Q: My target is a DUF971 domain-containing protein from Sedimenticola: MEKNPKPTDIILHQQAHTLELVFDNGKRFNLSWEYLRTFSPSKEVRARFGKERILVLDKQDVVLEQMKPIGNYALKLYFSDGHNSGLYDWRFLYELGVNQEQYWQDHLDRVAKLPAR

My starting design is an antibody Fv: VH: EVQLQQFGAELVKPGASVKISCKASGYTRTSNALDWVKQSHGKSLEWIGDIRFRSGITVYNQKFKGKATLTVDKSSSTAYMELRSLTSEDTAIYYCARDYLFENHHWGQGTSVTVSS VL: DIVMTQSPSSLSVSAGEKVTMSCKSSQSLLFFPEKIYLLAWYQQKPGQPPKLLISGGSNRASGVPDRFTGSGSGTDFTLTISSVQAEDLAVYYCQNNLNDALTFGAGTKLELK

Folding the sequences together gives this model.
């Protein structure tokens, strides 16, 4: 965590629908395309002004179509639903990796509390 | 395995438009962005823009905005580029190329467009 | 935009000679701190589309002979052919895709004799 871990490898798993990241502190994470899309850091989704992040639904079938490098610090991810406004810097990708189980459970809990449609 | 099929030649008059195709095969649910690249005779490669097969999202080189239009037909796995208001400067070979993990791993054979009075 | 400058524009060498060619970028292409660079080399033989030769500054693509070596760092990159063969007659392009754009160098043409 300290000293802002940086990736040393990126592996795209086409069959598993995951993005695998290896960091310079030895940590390795598999982040599903659904999870990456659901927790996009874009203004459209992220928490601000005391409000919770916007709840992103129904992304189980989303495809990560492309990744574009931005500077030396981030990836821009293009998703099949047209979403491409999230900038995934290395600190945020690491945070997603470390907290994947907890963040996904929190997402599921929020979804379960929604009114019936 | 991905293969990109382009057809060989178009002879067109100045002021006309031409629409050229790039058919992807072996394409399933993998990352699926295509770049379009221009090469004038004896000259370097110029990036025109890219398109994502599923979302249809495009990014254009500013030089080619207004000249080129990129589209996809998802049902036939075919990408198209339309060039309008053709001049002799548009005479070139036009390639489509698959973008994967920051590089172009698969290239079509190119379509030669000749603009002749 | 990032400017890619290749030199020389052409080389004429005998078979078996070692050749080097240069690609310089207007900005650092370092993407990961462990020397991953957003720099690729393509080979284009007459009448053919480009073929990926080197990725990440130094990684040979599948099927590329080991006589091809990519090296360099930061803004200065080199493609080396340790012993040129007749089949290496081509134009060689460097490319980057930093900041959601593709940029190619002008190419280095390799001729034999």
């Amino acid at each position: 965590m300290e000293k802002n871990p940086k990736p040393t490898d990126i592996i795209l798993h086409q069959q598993a629908h995951t993005l695998e990241l290896v960091f310079d502190n030895g940590k390795r994470f598999n982040l599903s395309w659904e999870y990456l899309r659901t927790f996009s850091p874009s203004k459209e989704v992220r928490a601000r002004f005391g409000k919770e992040r916007i709840l992103v639904l129904d992304k189980q079938d989303v495809v990560l179509e492309q990744m574009k490098p931005i500077g030396n610090y981030a990836l821009k991810l293009y998703f099949s639903d047209g979403h491409n406004s999230g900038l995934y810097d290395w600190r945020f990708l690491y945070e997603l990796g470390v907290n994947q189980e907890q963040y996904w459970q929190d997402h599921l809990d929020r979804v379960a509390k929604l009114p019936a449609r | 395995e991905v293969q990109l099929q382009q057809f060989g030649a178009e002879l067109v008059k100045p002021g006309a438009s031409v629409k050229i195709s790039c058919k992807a095969s072996g394409y399933t649910r993998t990352s699926n962005a295509l770049d379009w690249v221009k090469q004038s005779h004896g000259k370097s490669l110029e990036w025109i823009g890219d398109i994502r097969f599923r979302s249809g999202i495009t990014v254009y080189n500013q030089k080619f905005k207004g000249k080129a239009t990129l589209t996809v037909d998802k049902s036939s796995s075919t990408a198209y580029m339309e060039l309008r208001s053709l001049t002799s400067e548009d005479t070139a070979i036009y390639y489509c190329a698959r973008d994967y993990l920051f590089e172009n791993h698969h290239w079509g054979q190119g379509t030669s467009v000749t603009v002749s009075s | 935009d990032i400017v890619m400058t290749q030199s020389p524009s052409s080389l004429s060498v005998s078979a078996g000679e070692k050749v080097t060619m240069s690609c310089k970028s207007s900005q650092s292409l370092l993407f990961f701190p462990e020397k991953i660079y957003l720099l690729a080399w393509y080979q284009q033989k007459p009448g053919q589309p480009p073929k990926l030769l080197i990725s990440g500054g130094s990684n040979r693509a599948s099927g590329v002979p080991d006589r091809f070596t990519g090296s360099g760092s930061g803004t200065d990159f080199t493609l080396t052919i340790s012993s040129v063969q007749a089949e290496d007659l081509a134009v060689y392009y460097c490319q980057n895709n930093l900041n959601d754009a593709l940029t190619f160098g002008a190419g280095t043409k390799l001729e034999l004799k």

How does it sit on the target?

A: It lies mainly across the target's strands. Numbering each chain sequentially, VH meets target Gln14 and the stretch from Val63 to Pro69. VL covers a hydrophobic patch formed by target Ile10, Pro69, Leu75 and Trp90, and reaches target Lys76 and Tyr78. All structures and outcomes here are computed, with no experimental confirmation.

Q: The first round changes VH Ala33, which rests against target Gln66. Good or bad for binding: A33P?

A: Bad, by a large predicted margin, and no reliable pose emerges. Proline restricts the backbone and removes its amide hydrogen, which may disturb CDR-H1.

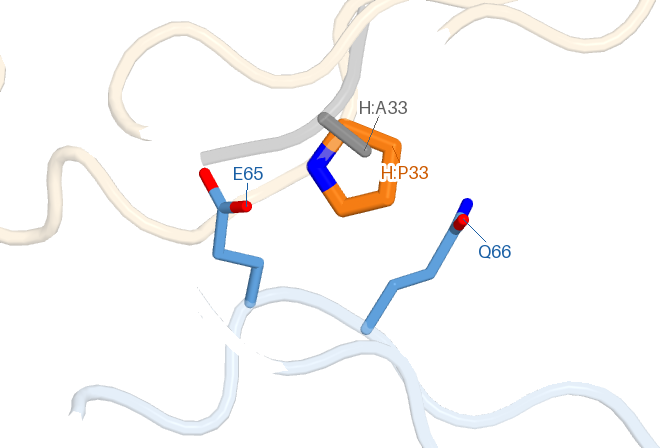
VH A33P is overlaid on the parent's pose near target Glu65 and Gln66, with the old side chain gray, the new one orange and target residues blue. These views use one predicted model apiece and draw its polar contacts as dashes; the text goes by what most predictions agree on, which may be fewer bonds.

Q: VH Phe102 lies against target Met67, Pro69 and Leu75. Could F102L weaken the interaction?

A: Yes, it is predicted to weaken it greatly. The Fv can no longer be placed with confidence. Leucine is still hydrophobic, so this surface probably needs the ring's size and flat shape.

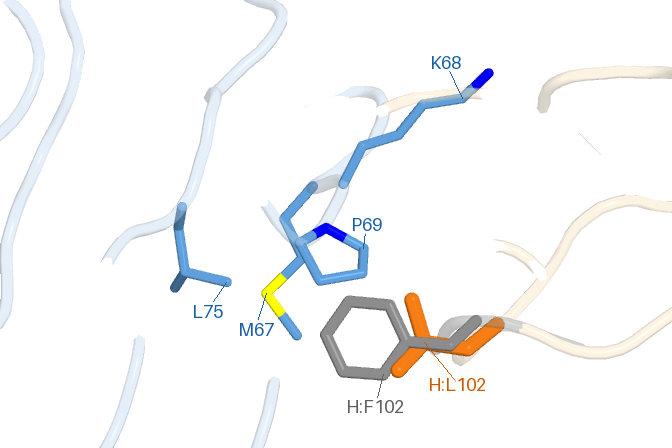
VH F102L is shown with target Met67, Lys68, Pro69 and Leu75.

Q: VL Phe31 contacts target Pro69, Leu75 and Trp90. Does F31E favour or disfavour binding?

A: It strongly disfavours predicted binding, leaving no dependable pose. Burying a carboxylate against these nonpolar residues would likely be costly.

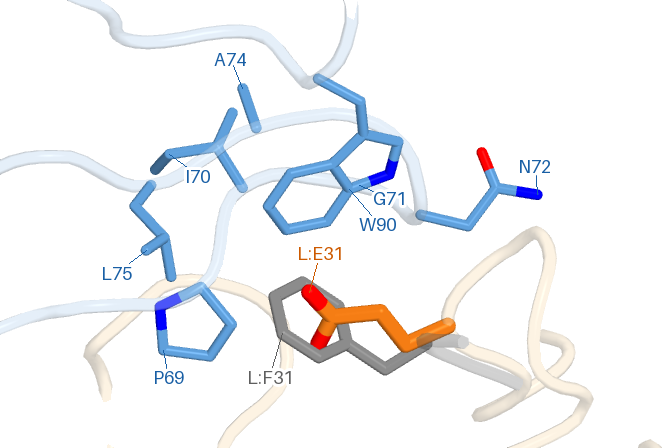
VL F31E is overlaid near target Pro69, Leu75 and Trp90.

Q: VH Arg29 hydrogen-bonds to target His17. Will the target be bound less tightly after R29F?

A: No, about equally tightly in the prediction, so the parent stays. Phenylalanine finds no lasting contact, and VH Arg54 stops packing against target Glu65. The bond to His17 appears dispensable.

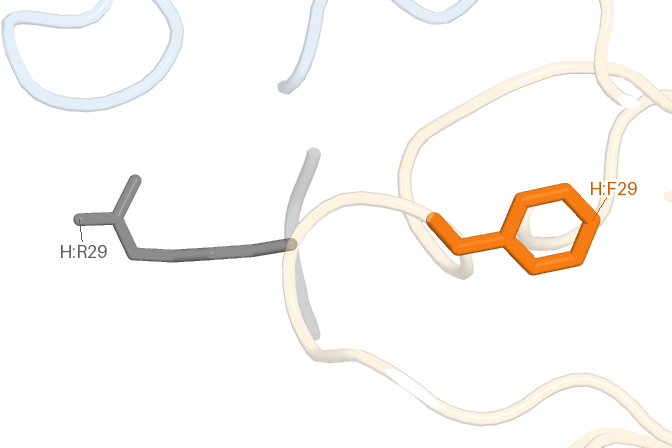
VH R29F is shown with the parent overlaid on the new pose and no target residue close enough to draw.

Q: VH Tyr100 only grazes target Leu12 and Gln14. Would ordering Y100D give me a better binder?

A: No, a much worse one is expected, with no trustworthy pose. Such light contacts do not explain the loss. The ring may support CDR-H3, or a charge may be poorly tolerated here.

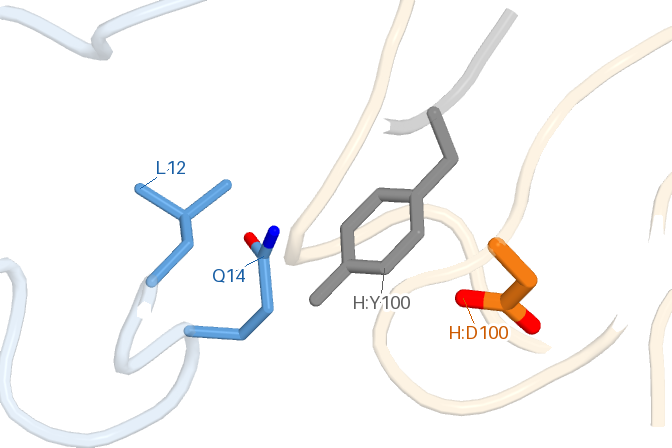
VH Y100D is overlaid near target Leu12 and Gln14.

Q: VH Leu101 brushes target Leu12 and Met67. Is L101Y good or bad for binding?

A: Bad, according to the prediction. Tyrosine packs against both residues and hydrogen-bonds to the Leu12 backbone, so the contacts do not account for the decline. Fitting the larger ring may cost more than it returns.

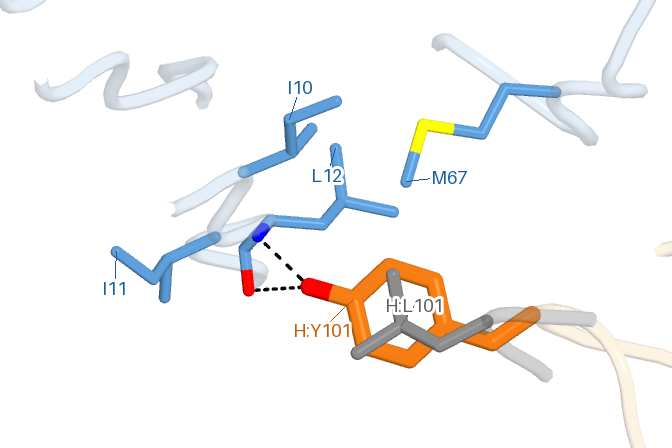
VH L101Y is shown with target Ile10, Ile11, Leu12 and Met67.

Q: Returning to VH Arg29 and its bond to target His17, could R29Y weaken the interaction?

A: Unlikely; modelled binding stays similar, and the parent is kept. Tyrosine makes no stable contact. VL Lys35 gains a salt bridge to target Asp9, while VH Thr30 loses its packing against target Gln14. Again, VH position 29 seems to matter little.

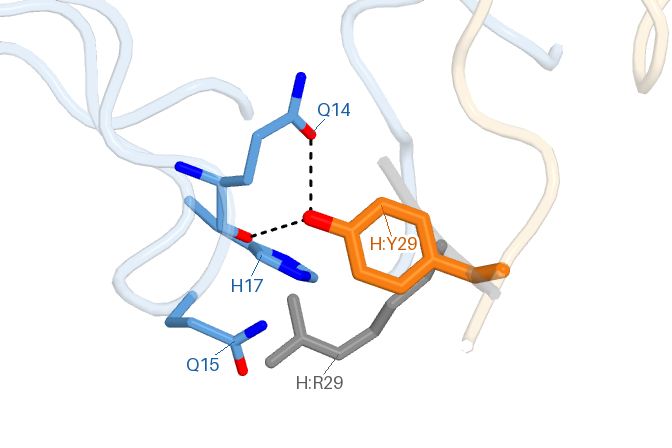
VH R29Y is shown with target Gln14, Gln15 and His17.

Q: This round combines VH N32R with VL E34S and N99V. VH Asn32 skims target Glu65, VL Glu34 sits near the like-charged target Asp24, and VL Asn99 hydrogen-bonds to the backbone of target Pro69 and Gly71. Does the set favour or disfavour binding?

A: It heavily disfavours computed binding, and the pose becomes uncertain. Valine cannot supply asparagine's side-chain hydrogen bond, a plausible cause, but no single change can be blamed.

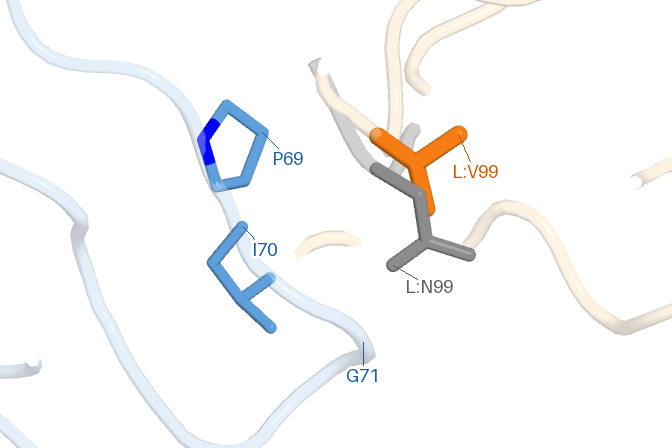
VL N99V is shown with target Pro69, Ile70 and Gly71.

Q: VL F31S removes the ring that meets target Pro69, Leu75 and Trp90. Will the target be bound less tightly?

A: Yes, far less tightly by prediction, with no convincing pose. Neutral serine fares badly just as glutamate does, which points to the lost hydrophobic ring as the shared problem.

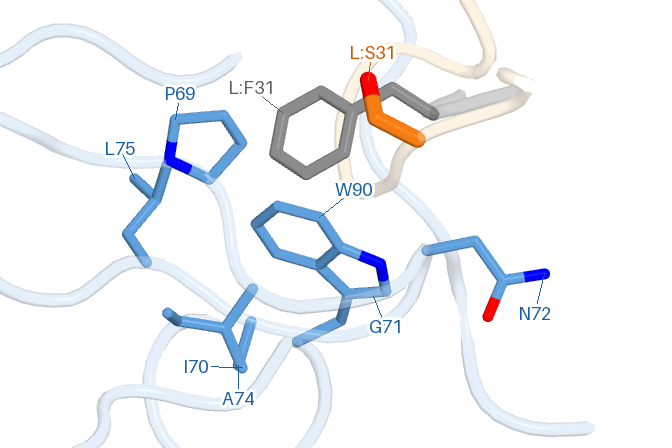
VL F31S is overlaid near target Pro69, Leu75 and Trp90.

Q: Next come VH E103V with VL F32L and D100E. VH Glu103 has no consistent contact, and VL Phe32 touches target Pro7, Thr8, Ile10 and Trp90. VL Asp100 rests against target Lys68, salt-bridges to Lys76 and hydrogen-bonds to Tyr78. Would ordering this give me a better binder?

A: Yes, a better predicted binder, and it becomes the parent. VL Glu100 keeps those interactions, adding a backbone hydrogen bond to target Lys68 and packing against Ile70 and Lys76. VL Leu32 retains its neighbours except Thr8, while VH Val103 remains unengaged. Elsewhere, VH Ile57 reaches target Asn84 and VH Tyr100 hydrogen-bonds to target Gln14. Glutamate's longer reach may suit the lysines, but the credit cannot be separated.

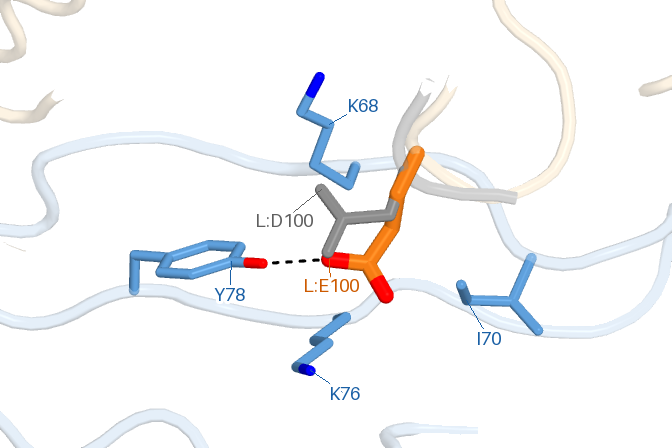
VL D100E is shown with target Lys68, Ile70, Lys76 and Tyr78.

Q: Now take VH A33P, R54L and Y100A. Ala33 touches target Gln66, Arg54 lies against target Val63, Glu65 and Ser80, and Tyr100 bonds to target Gln14. Good or bad for binding?

A: Bad, as modelled. VH Pro33 and Leu54 preserve their positions' contacts, but Ala100 loses its hold. VH Asn32 also loses a backbone bond to target Glu65. The missing tyrosine may matter, though proline, harmful alone earlier, is also suspect.

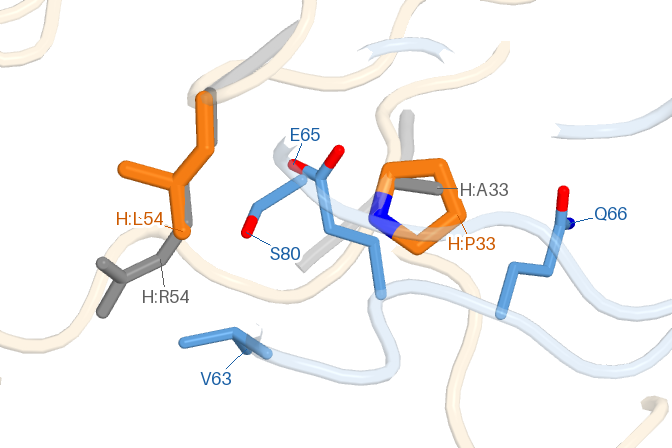
VH R54L and A33P are shown with target Val63, Glu65, Gln66 and Ser80.

Q: VH Ile57 sits against target Tyr78, Gly82 and Asn84. Could I57S weaken the interaction?

A: Unlikely; it is predicted to strengthen it, and is carried forward. Serine only grazes Tyr78 and Asn84, and the backbone bond from VH Asn32 to target Glu65 disappears, so contacts do not explain the gain. A small polar residue may fit more easily beside this target loop.

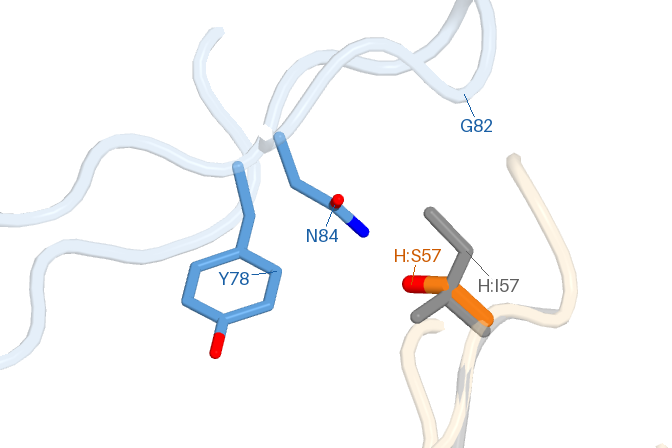
VH I57S is shown with target Tyr78, Gly82 and Asn84.

Q: VL Leu38 leans on target Pro69. Does L38S favour or disfavour binding?

A: It does neither in the prediction, so leucine stays. Serine hardly reaches Pro69, and packing is lost from VH Val59 to target Tyr78 and from VL Glu100 to target Ile70. VL Leu98 now meets Pro69, perhaps compensating.

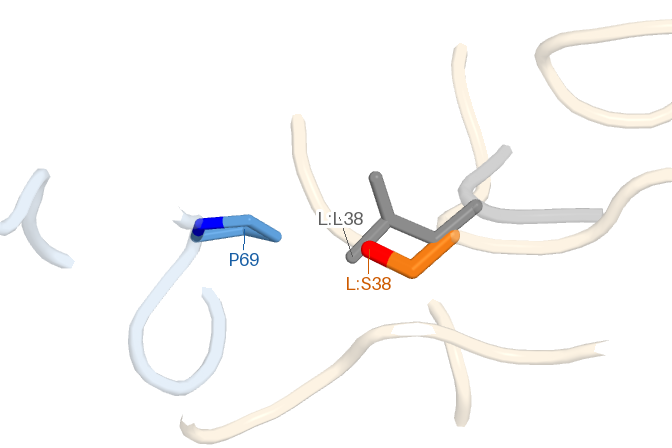
VL L38S is shown with target Pro69.

Q: Consider VH R52L and V59L with VL F31W. VH Arg52 touches target Glu65 and Tyr78 and hydrogen-bonds to Gln66, close to the like-charged Lys68. VH Val59 meets target Tyr78, and VL Phe31 covers target Pro69, Leu75 and Trp90. Will the target be bound less tightly?

A: Yes, weaker binding is expected. VH Leu52 removes the charge conflict but forfeits the hydrogen bond, VH Leu59 shifts to target Lys68, and VL Trp31 adds target Ile10. VH Ala33 also loses target Gln66. A poorer fit around Gln66 could be responsible, though no change is isolated.

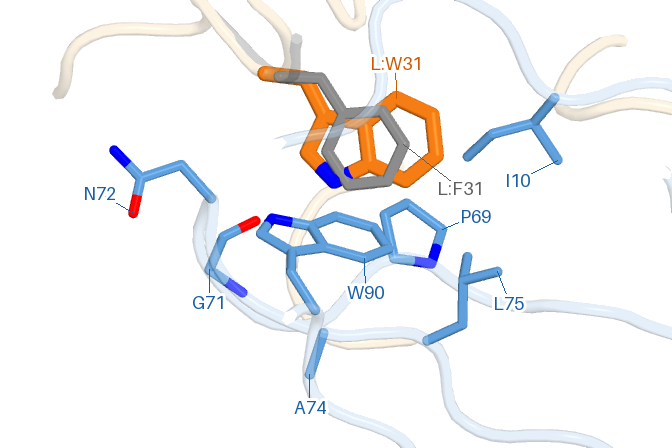
VL F31W is shown with target Ile10, Pro69, Leu75 and Trp90.

Q: Back at VL Leu38, against target Pro69, would ordering L38V give me a better binder?

A: Yes, a better one as computed, and it becomes the parent. Valine keeps the Pro69 contact and VL Leu98 joins it, although VL Glu100 loses its backbone bond to target Lys68 and its packing against Ile70. Like serine, valine may make room for Leu98, while still offering Pro69 a nonpolar surface.

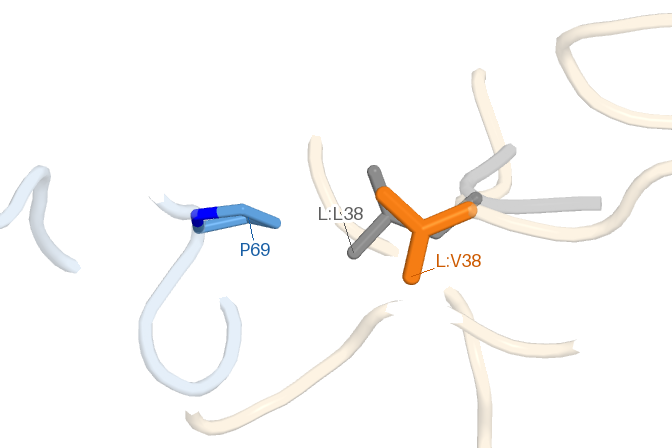
VL L38V is shown with target Pro69.

Q: Which design is best overall?

A: The one carrying VH I57S and E103V with VL F32L, L38V and D100E. Its modelled interface is confident, and its predicted binding is far better than at the start: VH: EVQLQQFGAELVKPGASVKISCKASGYTRTSNALDWVKQSHGKSLEWIGDIRFRSGSTVYNQKFKGKATLTVDKSSSTAYMELRSLTSEDTAIYYCARDYLFVNHHWGQGTSVTVSS VL: DIVMTQSPSSLSVSAGEKVTMSCKSSQSLLFLPEKIYVLAWYQQKPGQPPKLLISGGSNRASGVPDRFTGSGSGTDFTLTISSVQAEDLAVYYCQNNLNEALTFGAGTKLELK

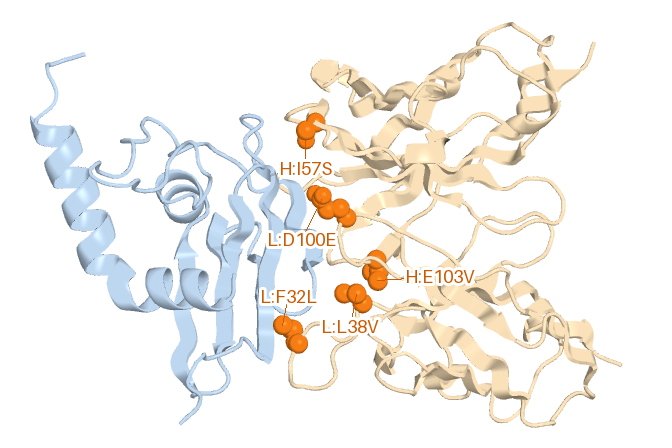
The final complex shows the target in pale blue and the binder in pale orange, with changed side chains as orange spheres.

Q: What does this target want from a binder?

A: The predictions favour phenylalanine at VH 102 and VL 31, over the hydrophobic surface around target Pro69, with compact valine at VL 38 and leucine accepted at VL 32. They favour keeping VH Tyr100 and Leu101 beside target Leu12, and a small serine at VH 57.

Polar contacts surround that core in the favoured design, though their individual worth is untested. VH Arg52 and Asp99 bond to target Gln66, VH Asp50 pairs with target Lys68, VL Glu100 pairs with target Lys76, and VL Asn99 holds the target backbone.

VH 29 tolerates aromatic replacements without benefit. The predictions argue against proline at VH 33, aspartate at VH 100, tyrosine at VH 101, and removing either central phenylalanine ring.